The target was a tetratricopeptide repeat-containing protein from Aeromonas.

Target sequence: MASRFWKRQTRLGNRRFALGDHAGALTCYQQALWSAEQQVMIWPEPDEAVAALVVTYHNLADLLLCLSLPERAAEHLCSAQQRLLTLLGDPQQPSRLKEAALSHLSCCRVELLRFLKEQGPNPAVEQALCQGCPFHPTLH

Starting minibinder sequence: MKIRLEVRSRYILRLIMYLEYFFLPDADDENDKRIIREAIKSVKENGELVIDVDDFDDENFREAVKELVEDFSGIFSGKVVEVER

In silico complex, binder last:
Amino acid sequence: MASRFWKRQTRLGNRRFALGDHAGALTCYQQALWSAEQQVMIWPEPDEAVAALVVTYHNLADLLLCLSLPERAAEHLCSAQQRLLTLLGDPQQPSRLKEAALSHLSCCRVELLRFLKEQGPNPAVEQALCQGCPFHPTLH
Amino acid sequence: MKIRLEVRSRYILRLIMYLEYFFLPDADDENDKRIIREAIKSVKENGELVIDVDDFDDENFREAVKELVEDFSGIFSGKVVEVER
């Protein structure tokens, strides 16, 4: 039942966000993030575990943008990608989990690019985009 | 009841991830799985969530999808294009 609490808090967060209860939505998404982090190693399907992390970071970013806190939103977008890179680079992680992390990096990259297009330059987001490339190109 | 919801390009991936990882694994039978897979396809191909909620076998699942549509139309997608009863 690793996913039940995450799903409940995510649905509550979405509902509160839709109703304009932004503080309640924030609490729910933070609880969902905590749950996704606690469950990442034991979630039955690795793709679902990684998706839960990514979706939650991105939900937090969207809520923070709605609250006119773009710097805080950028932190969550960068954290989503960094979390996947950490999973991918950890030799102790199962191969299936690392494969799931690799396959979701493009979703993180899309949101980082969208942030720059809509919110303007941000050094942390720009740095994250350089670090997120699967081929690790040098800056030249 | 058939729902058609235009999805803003910003939220297309988010909705696909909800459907694929939040709804599809919870569907108990192949009919409900088929409906969700078709909805995922319509979002991917056309940027529209198209679901006939009366076709779901599971009533609780039908209500959960209606809730998702209400929440997304209020926050992320813009407006409902068509609703049939």

All structures and binding outcomes described here were predicted by computation, and none was measured.

## Mutant 1: positions 10, 22 and 25

With glycine in place of Arg10, glutamine in place of Phe22 and lysine in place of Pro25, the binder underperformed the starting design in silico by a wide margin. Its loop residue Arg10 had formed salt bridges with target Asp62 and Glu118. In its first helix, Phe22 had packed against target Trp6 and Lys7, and Pro25 against Glu48. The mutant could not be docked reliably, and no single mutation could be blamed.

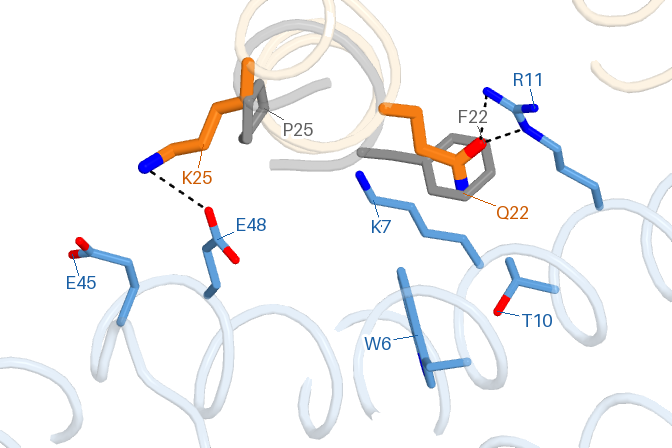
Glutamine at 22 and lysine at 25 near target Trp6, Lys7 and Glu48, with old side chains gray, new ones orange and target residues blue. Dashes in these pictures mark polar contacts in a single prediction; the text follows the consensus of the predictions, so the two can differ.

## Mutant 2: position 22

Leucine in place of Phe22 left performance in silico essentially unchanged. Like the ring, leucine lay against target Trp6 and Lys7, suggesting that an aliphatic side chain could cover this patch adequately. The starting sequence remained the working design.

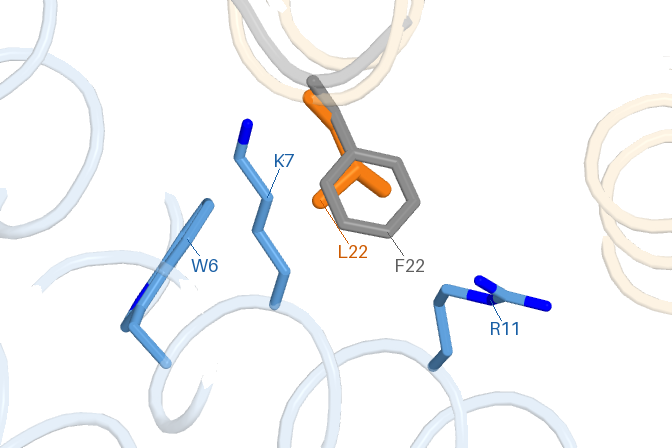
Leucine in place of Phe22, beside target Trp6, Lys7 and Arg11.

## Mutant 3: positions 22 and 25

Leucine in place of Phe22, now with glycine in place of Pro25, underperformed in silico. Leucine again met target Trp6 and Lys7, but glycine lost proline's contact with Glu48. Since leucine alone had been neutral, glycine was the likely liability, offering no side chain and a more flexible backbone.

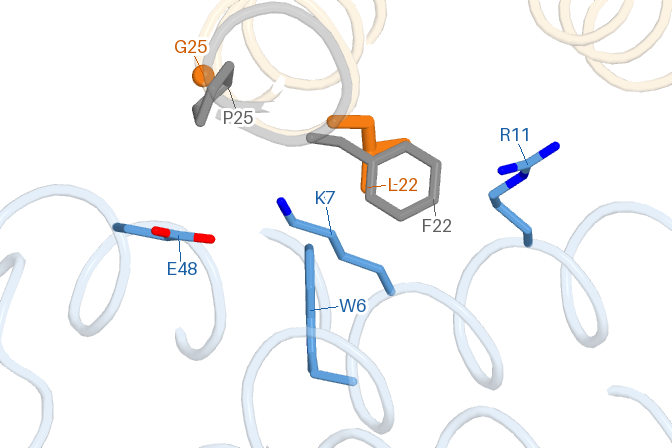
Leucine at 22 and glycine at 25, with target Trp6, Lys7 and Glu48.

## Mutant 4: position 76

Histidine in place of Phe76, in the binder's third helix, outperformed the starting sequence in silico and became the working design. Phenylalanine had only grazed target Asp62, whereas histidine packed against it, plausibly because a polar ring is a better neighbour for a carboxylate. Elsewhere, binder Phe22 gained packing on target Thr10 and a backbone hydrogen bond to Lys7, while binder Glu70 lost its salt bridge to Arg15.

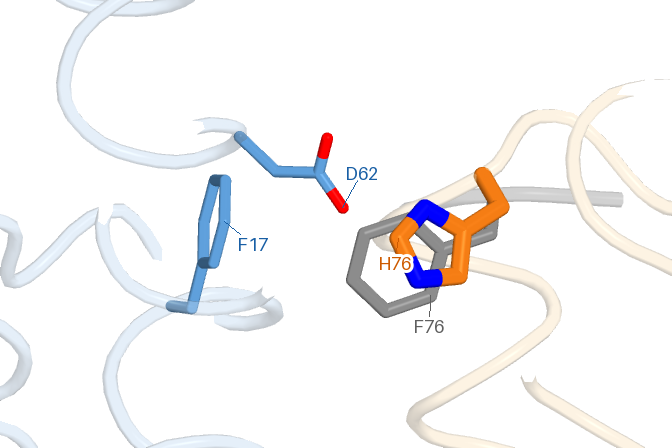
Histidine in place of Phe76, near target Phe17 and Asp62.

## Mutant 5: positions 67 and 74

A mutant carrying aspartate in place of Glu67 and glutamine in place of Gly74 outperformed the working design in silico, and both third-helix mutations were carried forward. Glu67 had been paired with target Arg11, while the shorter aspartate bridged both Arg11 and Arg15. Glutamine packed on target Ala18, where glycine had made no lasting contact. Either change could have produced the gain.

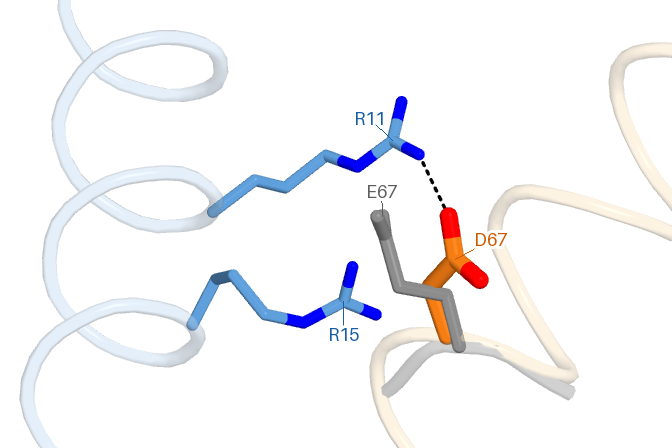
Aspartate in place of Glu67, with target Arg11 and Arg15.

## Mutant 6: position 75

With threonine in place of Ile75, the binder underperformed in silico. Isoleucine had packed from the third helix against target Asn14, Phe17 and Ala18, and threonine retained only Phe17 and Ala18. Its hydroxyl was probably a poor match for these nonpolar side chains. Binder Phe22 also lost contact with target Thr10.

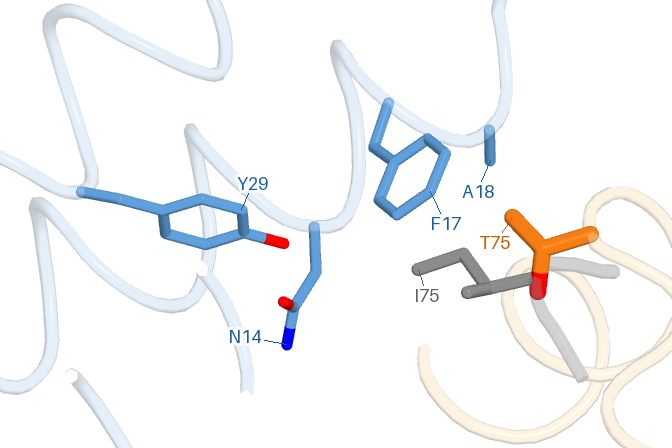
Threonine in place of Ile75, near target Asn14, Phe17 and Ala18.

## Mutant 7: position 71

Valine in place of Asp71 also underperformed in silico. This third-helix aspartate had packed against target Asn14, Arg15 and Ala18, holding Arg15 through a salt bridge and a hydrogen bond to its backbone. Valine touched Asn14, Phe17 and Ala18 but could supply neither polar interaction, and the added nonpolar contact apparently did not compensate.

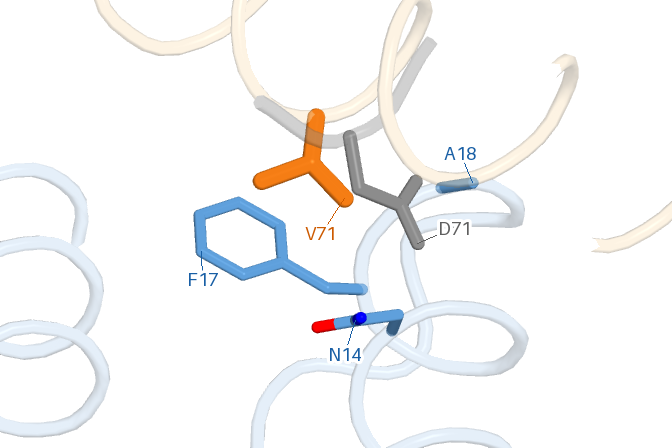
Valine in place of Asp71 near target Asn14, Phe17 and Ala18, with the old binder laid onto the new pose.

## Mutant 8: positions 9, 14 and 22

Combining glutamate in place of Ser9, threonine in place of Arg14 and valine in place of Phe22 gave a mutant that severely underperformed in silico. The backbone of Ser9 had hydrogen bonded to target Arg114, and Phe22 had covered Trp6, Lys7, Thr10 and Arg11. Arg14, in the first helix, had packed on target His58, hydrogen bonded to Asn59 and formed salt bridges with Asp62 and Glu111. No trustworthy complex emerged. Short, uncharged threonine could hardly have sustained that network, although the other mutations may have contributed.

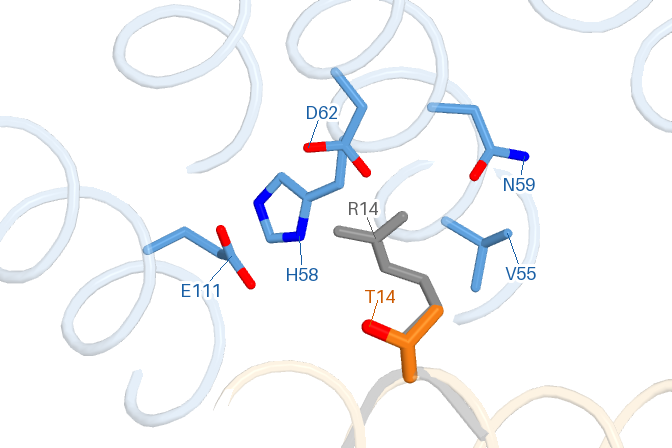
Threonine in place of Arg14 near target His58, Asn59, Asp62 and Glu111, with the mutant laid onto the earlier pose.

## Mutant 9: positions 8, 55 and 71

Glutamate in place of Arg8, leucine in place of Asp55 and valine in place of Asp71 together underperformed greatly in silico. Binder loop positions 8 and 55 made no persistent target contact before or after. Valine again forfeited the bonds to target Arg15, and this time met only Asn14. The deficit was larger than with valine alone, so the loop mutations may have acted indirectly, in a way their contacts did not reveal.

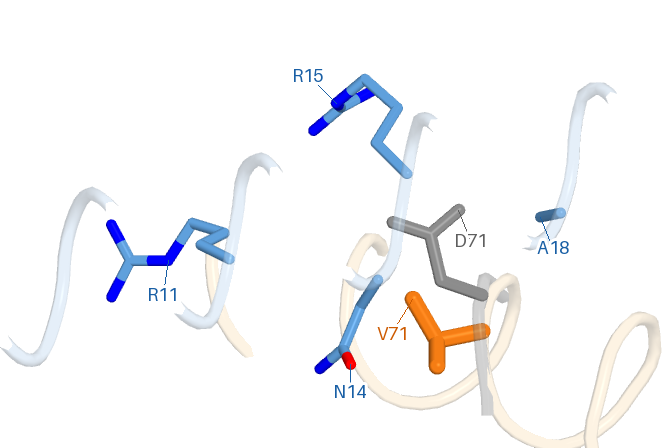
Valine in place of Asp71, with target Arg11, Asn14, Arg15 and Ala18.

## Mutant 10: position 14

On its own, glutamine in place of Arg14 underperformed drastically in silico. The prediction no longer settled on a dependable binding mode. Glutamine can donate hydrogen bonds, but it lacks the length and charge with which arginine had joined target Asp62 and Glu111. This isolated mutation implied that Arg14 was a principal anchor.

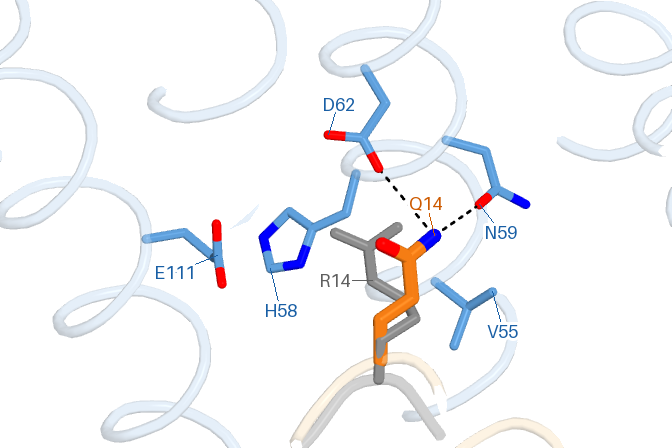
Glutamine in place of Arg14, near target His58, Asn59, Asp62 and Glu111.

## Mutant 11: positions 21 and 22

The binder with phenylalanine in place of Tyr21 and arginine in place of Phe22 heavily underperformed in silico. Tyr21 had rested against target Asp47, Glu48 and Ala51, but the mutant's placement was too uncertain to assign new contacts. Arginine would have brought positive charge close to target Lys7 and Arg11, making repulsion a plausible cause, though loss of the tyrosine hydroxyl was not tested separately.

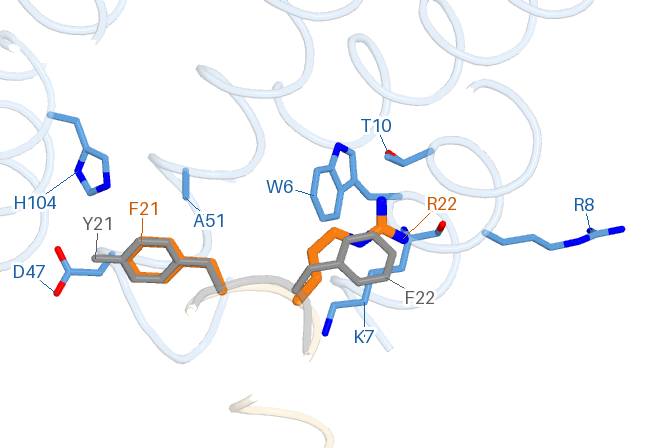
Phenylalanine at 21 and arginine at 22 near target Trp6, Lys7, Asp47 and Ala51, with the mutant laid onto the earlier pose.

## Mutant 12: positions 21, 64 and 67

Arginine in place of Tyr21, tyrosine in place of Ala64 and glutamine in place of Asp67 made the binder underperform sharply in silico. Arginine kept contact with target Asp47 and Ala51 but lost Glu48, and formed no salt bridge with either acid. Tyrosine packed on target Arg11, which alanine had scarcely reached. Glutamine lay against Arg15 without aspartate's salt bridges to Arg11 and Arg15. That lost charge pairing offered one explanation, but the mutations could not be separated.

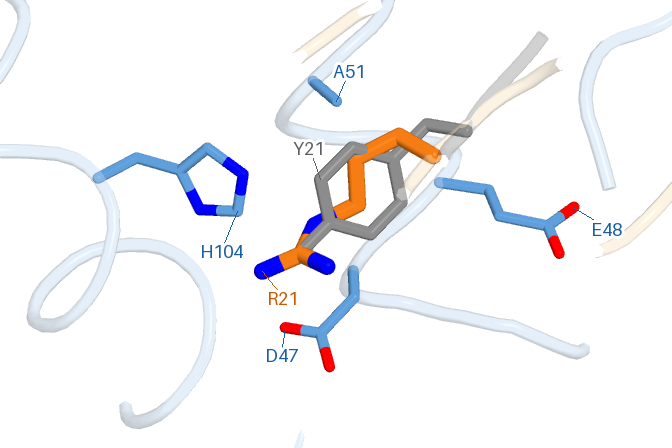
Arginine in place of Tyr21, near target Asp47, Glu48 and Ala51.

## Mutant 13: positions 9 and 18

With phenylalanine in place of Ser9 and asparagine in place of Tyr18, the mutant underperformed the working design in silico. Position 9 lost its backbone hydrogen bond to target Arg114. Tyr18 had packed on target Thr10 and Val55 and hydrogen bonded to Asn14 and Asn59, whereas asparagine merely brushed Val55. It was presumably too short to reach those partners, though either loss could have mattered.

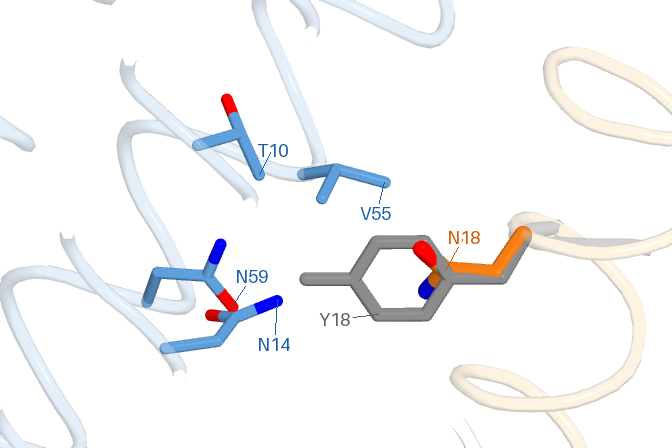
Asparagine in place of Tyr18, with target Thr10, Asn14, Val55 and Asn59.

## Mutant 14: position 10

Histidine in place of Arg10 underperformed in silico. It preserved the packing against target Arg114 but lost the salt bridge to Glu118. A long, positively charged side chain therefore seemed useful in this loop, even with a target arginine nearby.

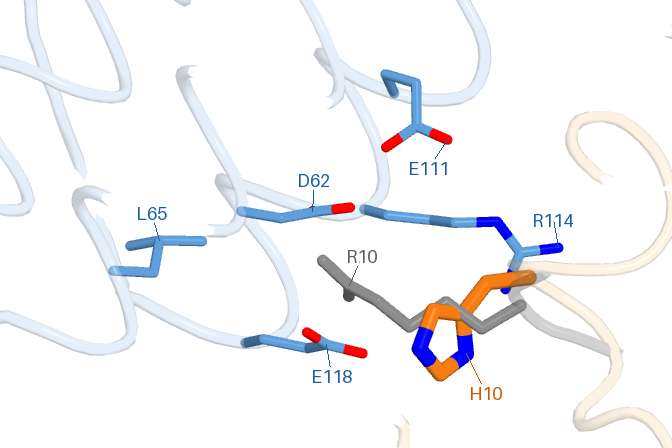
Histidine in place of Arg10, near target Asp62, Arg114 and Glu118.

## Mutant 15: positions 22 and 25

Introduced into the current working design, leucine in place of Phe22 and glycine in place of Pro25 underperformed in silico, this time by a large margin. Leucine still covered target Trp6, Lys7, Thr10 and Arg11, but the backbone hydrogen bond to Lys7 disappeared. Glycine gave up Glu48 and only skimmed Lys7. Binder Met17 also lost target Val54 and Cys107, and binder Tyr18 lost Thr10, suggesting that the disturbance spread along the first helix.

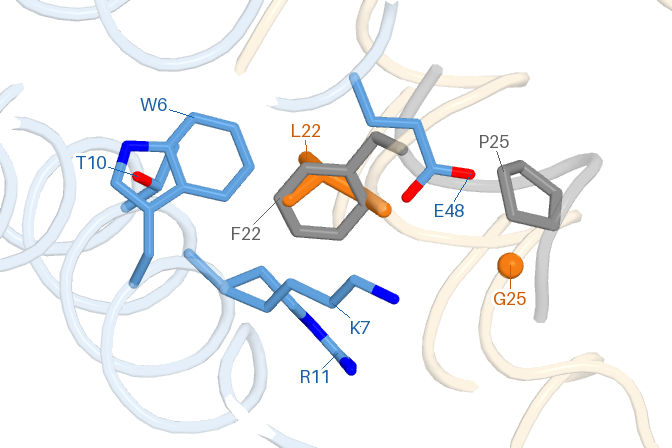
Leucine at 22 and glycine at 25, with target Trp6, Lys7, Thr10, Arg11 and Glu48.

## Mutant 16: positions 21, 64 and 75

Leucine in place of Tyr21, isoleucine in place of Ala64 and valine in place of Ile75 jointly outperformed the working design in silico, and all were kept. Leucine left target Asp47, retained Glu48 and Ala51, and added Trp6 and Ala52, a more nonpolar setting that probably suited it. Isoleucine packed against target Arg11 where alanine had fallen short, and binder Glu70 regained its salt bridge to Arg15. Valine kept target Phe17 and Ala18 but lost Asn14, just as threonine had, hinting that threonine's polarity had mattered more than its size. None of these mutations was tested alone.

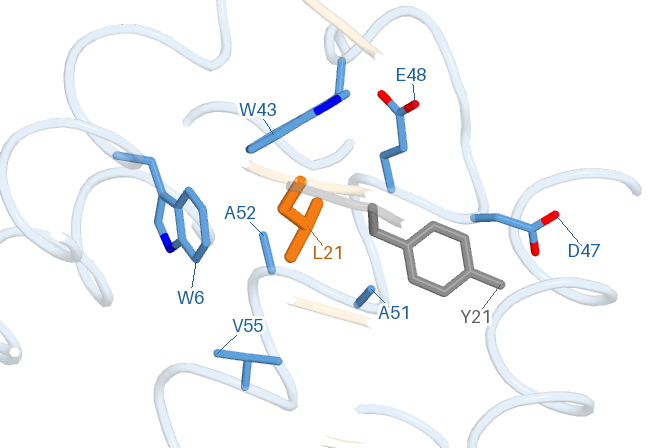
Leucine in place of Tyr21, among target Trp6, Glu48, Ala51 and Ala52.

## The resulting design and the target's preferences

Mutant 16 was the best design overall. It far outperformed the starting sequence in silico and had a confidently predicted interface. Its mutations were Leu21, Ile64, Asp67, Gln74, Val75 and His76, although His76 was no longer among the clear contacts.

Final sequence: MKIRLEVRSRYILRLIMYLELFFLPDADDENDKRIIREAIKSVKENGELVIDVDDFDDENFREIVKDLVEDFSQVHSGKVVEVER

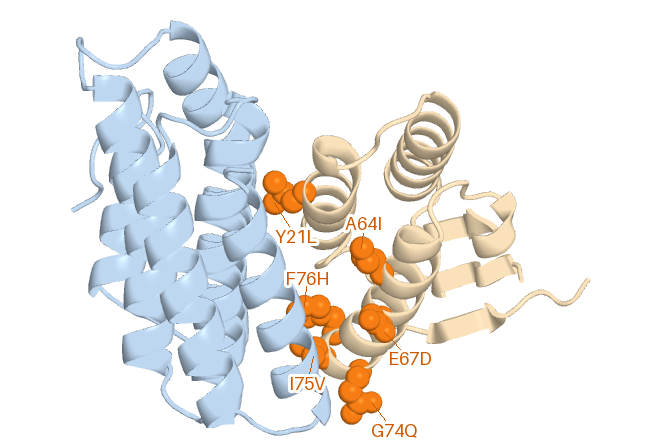
The final complex, with the target pale blue, the binder pale orange and side chains that differ from the start as orange spheres.

The predictions favored complementary charges at both acidic and basic regions of the target. Binder Arg14 engaged target Asn59, Asp62 and Glu111, and binder Arg10 reached Glu118. On the third helix, binder Asp67, Glu70 and Asp71 answered the basic patch formed by target Arg11 and Arg15.

Around these anchors, the preferred designs placed nonpolar side chains at binder positions 21 and 22 against target Trp6 and its neighbours, and at 75 against Phe17 and Ala18. They retained Met17 on target Ala51 and Val55, Tyr18 bonded to Asn14 and Asn59, and Pro25 on Glu48. The clearest changes to avoid were removing the charge at binder position 14, 10 or 71, placing a polar residue at 75 and introducing glycine at 25. Arginine at 22 and a neutral residue at 67 were also disfavored, though only in combination with other mutations.